Target: a bacterial dual specificity protein phosphatase family protein

Target sequence: MITGFEWIIKSRLAASAMPGLMGPIEDDVDFFGSIGIITVVTLTEKPVSPSLERFGFKSIHYPIPDMGAPRLDETLRLCNALIHDMDNGKPVLVHCKGGLGRTGTIICAVLICRGKSAEQALAEIRKVNKMYVQSAQQEQFLRDFEDYFRNSLQPVHKTSSNLIGTMLQHSR

Starting binder: MAIDEAEQERILRILRREARREGDREFRAVLFTLIRELRRAFRRARAQGRPTMTEEEALALFARVKERWEAFDQ

Predicted starting complex, target first:
């Protein structure tokens, strides 16, 4: 049994605590394999040891300080990569140490990128576990991330590609 | 055997009391998540007529989880 395991989006996006918290890490990684997890995102400041790539997973290390919030631009890039995997038969597991604060924050960020408001995302995951998203800083991040994401959907104003009097039109 | 629900609820009450003693807010939240998972497992075991975890086993589980938690980096 892995602590705090929950499908947030069935067969696409899951949350858990640190693999190895209750017993040998091998049992937890065998469970992940048995349910089809391909991509594992580790949010702890240090990576999981031993590396989950040794067990055949795609491993992404995205360190976030405990009770802290990640950076807006890096989180958008992460969420886009995770959604690509989710949509292409590579179910994603996100974990930190406890599987609640940082994990809940990234899960909500993914839900925001899939069209939910910060409030909707938070309410949805807290129906699964009321302890997801553990700090006021994390809650504020989700509101800021929603605004950041929605602004990123607007046309990006392209700059000239170099110093040689060239093109402010969006051709090249 | 009908492992009575009262014994399982007694074990869960003991575990909740132990979890409330933890000063670390994040770890306390993890322990309450684990207690919810154990409650589900206890219900499944009763429905299937299987033996359930004893009080000693439940406390040993919490002790192991705490030891591993303290060993893990943030």

Nothing here was measured at the bench: all structures and effects on binding are computed predictions.

## Round 1

Q: What does Glu26→Asp/Arg68→Val, in the binder's second and third helices, do?

A: The pair is predicted to be deleterious. Asp26 loses glutamate's contact with target Met67 and its hydrogen bond to the Gly98 backbone, yet stays near the like-charged Asp66. Val68 still touches target Leu21 but cannot replace arginine's hydrogen bonds to the Gly20 and Gly23 backbones. Either loss could be responsible, and the starting design remains the reference.

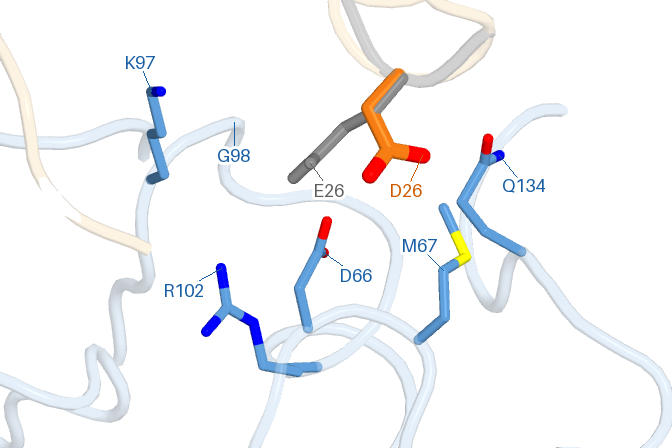
Glu26→Asp near target Asp66, Met67 and Gly98, with the old side chain gray, the new one orange and target residues blue. The close-ups each come from a single predicted structure, whose polar contacts are dashed; only those that persist from model to model count as bonds in the text.

## Round 2

Q: How does the binder fare with Arg68→Glu alone?

A: The predicted effect is strongly deleterious, and the mutation is dropped. The model can no longer place the binder reliably. Arginine lay against target Leu21 and Gly23 and donated hydrogen bonds to that loop's backbone. A carboxylate cannot donate to backbone carbonyls, which probably explains the loss.

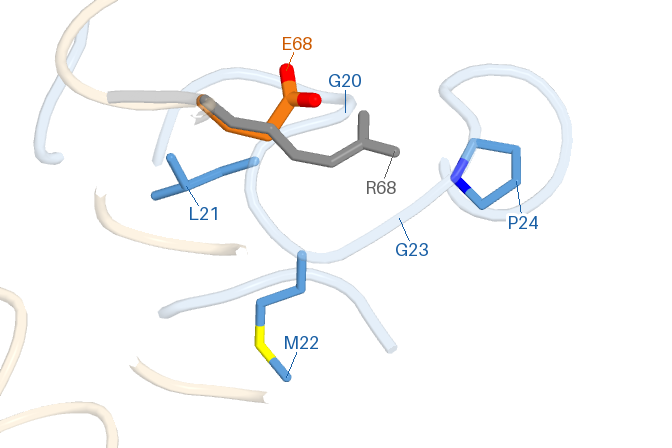
Arg68→Glu beside the target loop from Gly20 to Pro24.

## Round 3

Q: What follows from Glu26→Thr/Phe32→Leu, both in the second helix?

A: This pair is predicted to be strongly deleterious and is discarded. No dependable binding arrangement emerges. Glu26 reached target Met67 and Gly98, whereas Phe32 only grazed Met131. Threonine may be too short for those contacts, and its branching is less suited to a helix, but the two effects cannot be separated.

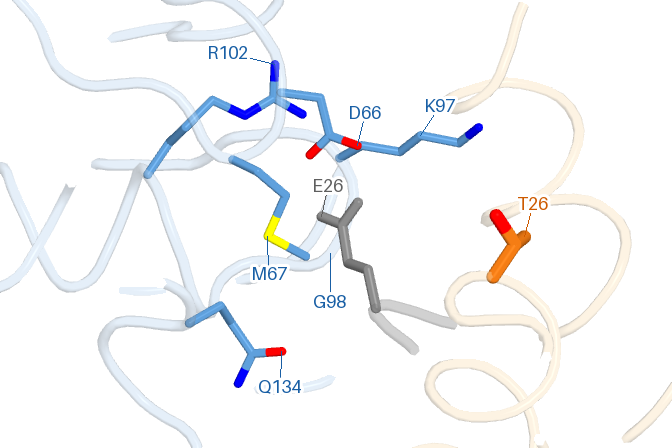
Glu26→Thr near target Asp66, Met67 and Gly98, with the variant laid onto the earlier design's pose.

## Round 4

Q: What is the effect of Ala29→Asn in the second helix?

A: It is predicted to be beneficial, and this design becomes the reference. Asparagine keeps alanine's contact with target Met131, and its amide adds a hydrogen bond to Gln134. That bond may account for the gain, although binder Glu26 loses its bond to the target's Gly98 backbone.

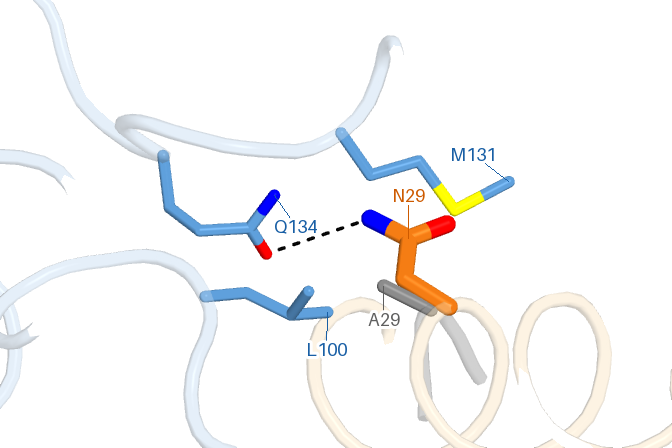
Ala29→Asn beside target Leu100, Met131 and Gln134.

## Round 5

Q: How does Asp73→Gln, in the binder's C-terminal tail, compare with the reference?

A: The prediction is deleterious, so Asp73 stays. Aspartate rested against target Lys46 and formed a salt bridge with it. Uncharged glutamine instead hydrogen-bonds to target Lys97, apparently a poor exchange beside these two lysines.

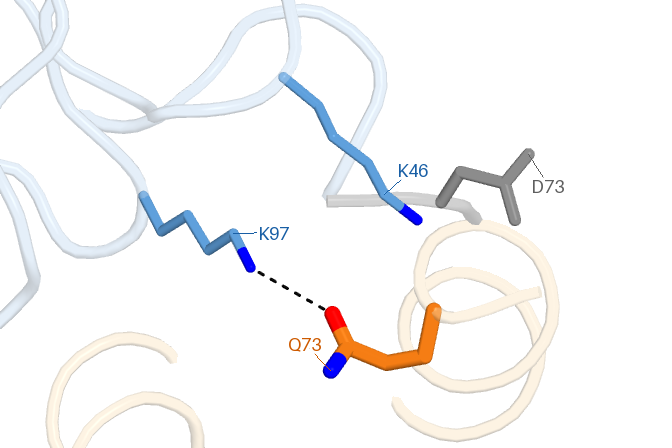
Asp73→Gln near target Lys46 and Lys97, with the old binder laid onto the new pose.

## Round 6

Q: What happens with Val30→Asp/Arg36→Thr in the second helix?

A: A strongly deleterious effect is predicted, and neither mutation is kept. The binder's placement becomes uncertain. Val30 sat against target Gly98, where aspartate might bury an unpaired charge. Arg36 hydrogen-bonded to target Asn129 and the Val128 backbone, probably beyond threonine's reach. Either change could be enough.

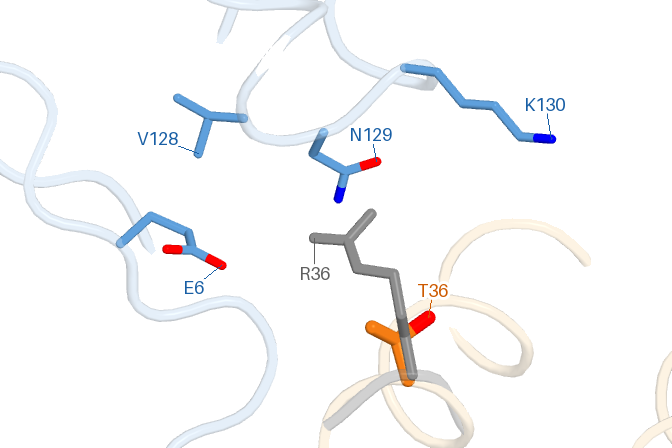
Arg36→Thr near target Glu6, Val128 and Asn129, with the variant laid onto the earlier design's pose.

## Round 7

Q: What comes of Asp73→Glu/Gln74→Glu at the end of the tail?

A: Together they are predicted to be beneficial, giving a new reference. Glu74 turns glutamine's hydrogen bonding with target Arg102 into a salt bridge, lies against Thr44 and Lys97, and hydrogen-bonds to the Glu45 backbone. This plausibly outweighs its proximity to the acidic Glu45 and Asp66, though neither mutation is tested alone.

Glu73 gives up the salt bridge to target Lys46 and merely brushes it. Binder Phe72 also trades contacts with target Gly20 and Leu21 for one with Thr44.

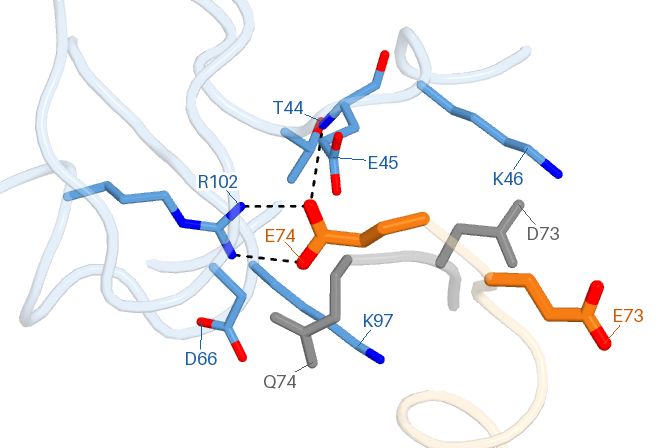
Gln74→Glu and Asp73→Glu among target Thr44, Glu45, Lys46, Lys97 and Arg102.

## Round 8

Q: How does Arg64→Pro/Glu74→Asp, in the third helix and tail, turn out?

A: The model predicts a strongly deleterious effect, so the reference stands. Asp74 retains the salt bridge to target Arg102 but loses contact with Lys97. Arg64 had only skimmed target Met22, and proline makes no lasting contact. Proline may, however, distort the helix: binder Leu61 leaves target Met22, and binder Arg68 rearranges its hydrogen bonds. The share of each mutation is unknown.

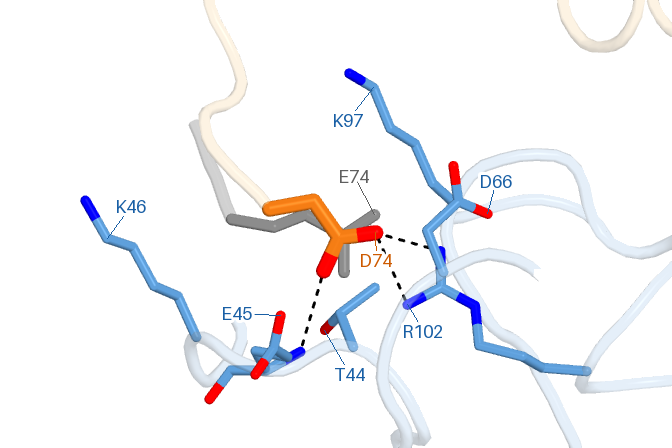
Glu74→Asp near target Thr44, Glu45, Lys97 and Arg102.

## Round 9

Q: What does Phe72→His do in the tail?

A: On its own it is predicted to be strongly deleterious, and Phe72 is retained. The model finds no trustworthy fit for the variant. The phenyl ring nestled against target Met18, Thr44 and Lys97. Histidine is smaller and more polar, so it probably suits this partly nonpolar surface poorly.

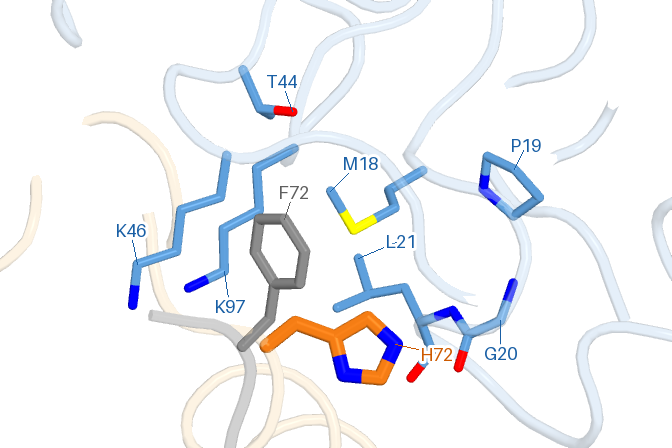
Phe72→His among target Met18, Thr44, Lys46 and Lys97.

## Round 10

Q: What is the result of Val30→Phe/Arg40→Gly in the second helix?

A: Strongly deleterious is the prediction, and the pair is set aside. The complex is no longer modelled with confidence. Phenylalanine adds bulk where valine touched target Gly98, while glycine removes a salt bridge to target Glu6 and may loosen the helix. This round cannot tell which matters more.

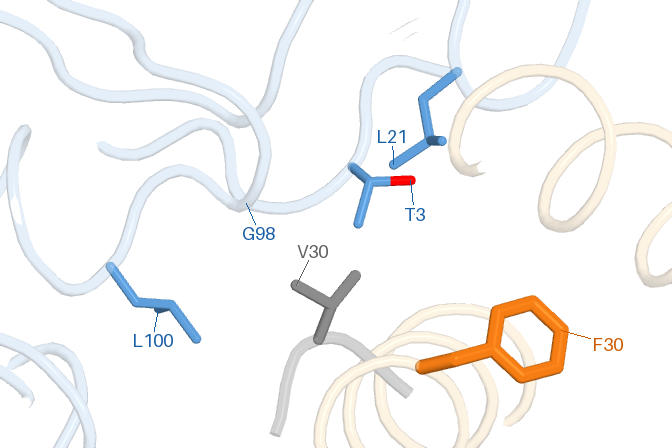
Val30→Phe near target Thr3, Leu21, Gly98 and Leu100, with the variant laid onto the earlier design's pose.

## Round 11

Q: What about Val30→Leu/Glu37→Asp, in the same helix?

A: The combination is predicted to be beneficial and becomes the reference. Valine touched only target Gly98, whereas leucine also reaches Thr3 and Leu21. Asp37 preserves glutamate's hydrogen bond to the target's Gly4 backbone. Fuller nonpolar packing is a plausible cause, but the gain belongs to the pair. Elsewhere, binder Phe72 and Glu73 gain contacts with target Lys46, and binder Val65 loses target Leu21.

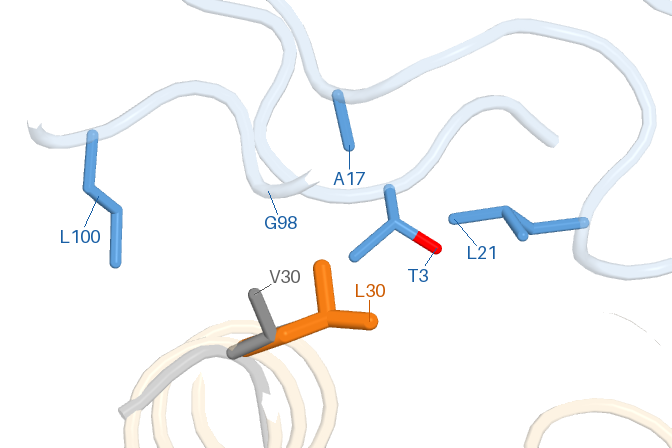
Val30→Leu among target Thr3, Ala17, Leu21 and Gly98.

## Round 12

Q: How does Leu30→Phe/Arg36→Lys, also in the second helix, compare?

A: It is predicted to be neutral, leaving the reference unchanged. Phe30 keeps leucine's contacts and adds target Ala17. Lys36 keeps the hydrogen bond to the target's Val128 backbone but loses arginine's salt bridge to Glu6, so a gain and a loss may cancel. Since phenylalanine fits here, Arg40→Gly becomes the likelier cause in round 10, although the surrounding sequence differs.

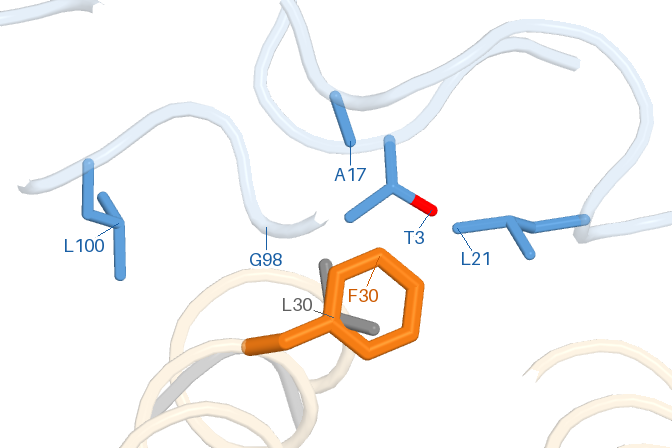
Leu30→Phe among target Thr3, Ala17, Leu21 and Gly98.

## Round 13

Q: What does the reversion Asn29→Ala do in the second helix?

A: The predicted effect is neutral, and Asn29 stays. Alanine loses the hydrogen bond to target Gln134 and only lightly meets Leu100, Met131 and Gln134. The contacts do not explain why this costs so little after round 4; perhaps the mutations adopted since then make the bond dispensable.

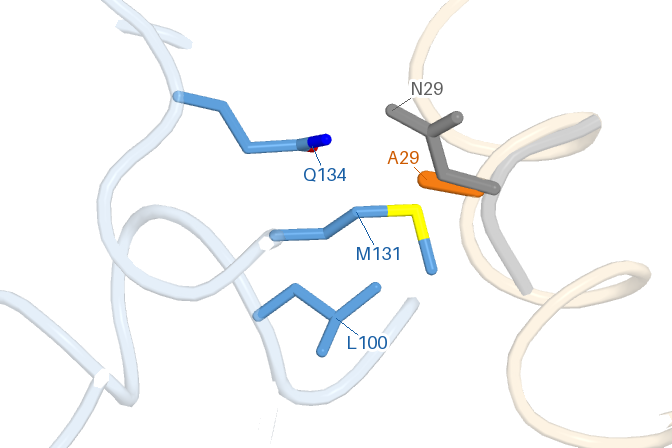
Asn29→Ala beside target Leu100, Met131 and Gln134.

## Round 14

Q: What is the effect of Glu26→Gln in the second helix?

A: This mutation is predicted to be neutral and is not adopted. In the reference, Glu26 forms a salt bridge with target Arg102 and a hydrogen bond to the Gly98 backbone, but sits near the acidic Asp66. Glutamine gives up both bonds, hydrogen-bonds to Asp66 and touches Met67. Relief of the repulsion seems to balance the losses.

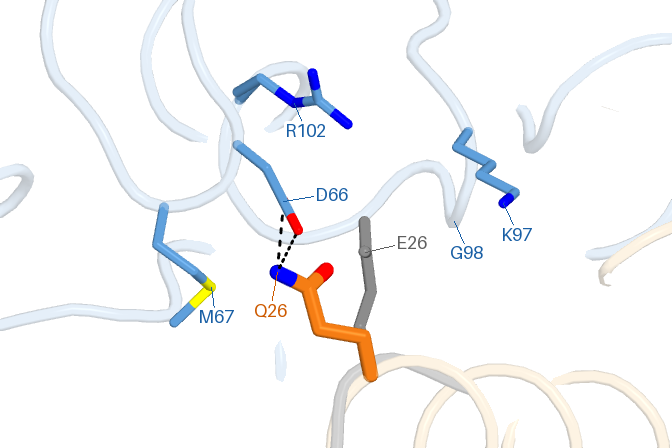
Glu26→Gln near target Asp66, Met67, Gly98 and Arg102.

## Round 15

Q: What follows from Glu26→Tyr/Asp37→Leu in the second helix?

A: The pair is predicted to be strongly deleterious, so the reference holds. Tyr26 lies against target Met67 and Gln134 but lacks the bonds to Gly98 and Arg102. Leu37 touches target Ile2 instead of hydrogen-bonding to the Gly4 backbone. Binder Arg36 and Arg64 also lose bonds to the target backbone. The new packing apparently cannot repay these polar losses, though neither mutation is isolated.

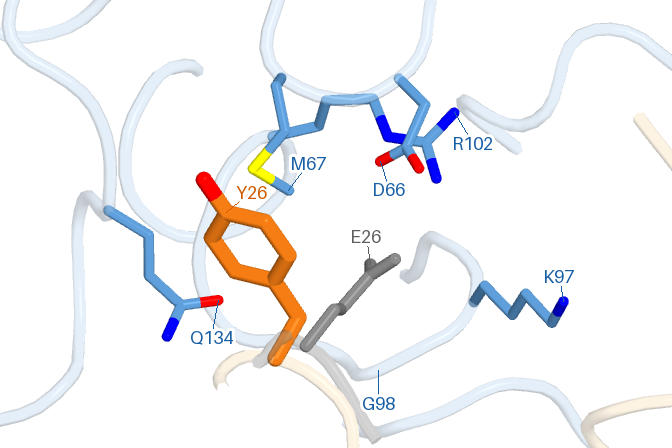
Glu26→Tyr near target Asp66, Met67, Arg102 and Gln134.

## What the predictions favor

The best design is the one from round 11, carrying Ala29→Asn/Val30→Leu/Glu37→Asp/Asp73→Glu/Gln74→Glu. It is predicted to bind far better than the starting design, with a confidently modelled interface.

Final binder: MAIDEAEQERILRILRREARREGDREFRNLLFTLIRDLRRAFRRARAQGRPTMTEEEALALFARVKERWEAFEE

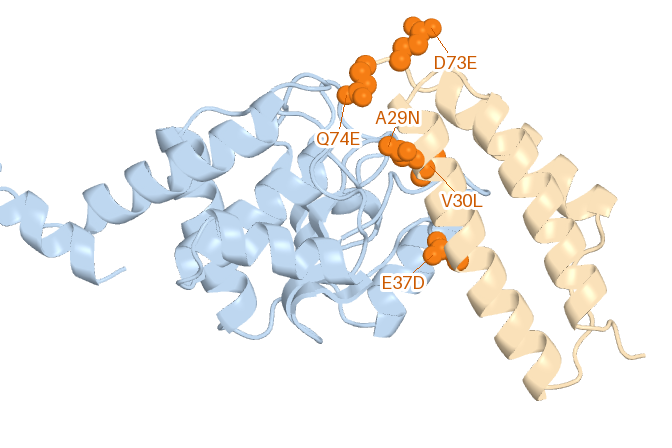
The whole final complex, with the target pale blue, the binder pale orange and side chains that differ from the start as orange spheres.

Along the binder's second helix, the predictions favor a sizeable nonpolar residue at position 30, against target Thr3, Leu21 and Gly98. They also favor a carboxylate at 37 for the target's Gly4 backbone, and arginines at 36 and 40 facing target Glu6, though these positions were only changed in pairs. Position 26 accepts glutamate or glutamine, both long and polar. Asparagine at 29 helps early but later appears optional.

In the third helix and tail, single mutations give the clearest support to Arg68, which hydrogen-bonds to the target's Gly20–Gly23 loop, and to Phe72, which lies against target Met18, Thr44 and Lys97. Acidic residues at 73 and 74 suit the nearby target Lys46 and Arg102. Binder Leu34, Leu61, Val65 and Trp69 add nonpolar contact around target Leu21 and Met22, but were never varied.

The predictions argue against glutamate at 68, histidine at 72 and glutamine at 73. With less certainty, because the mutations came in pairs, they also disfavor proline or glycine within these helices, a charge at 30, short or aromatic residues at 26, threonine at 36 and leucine at 37.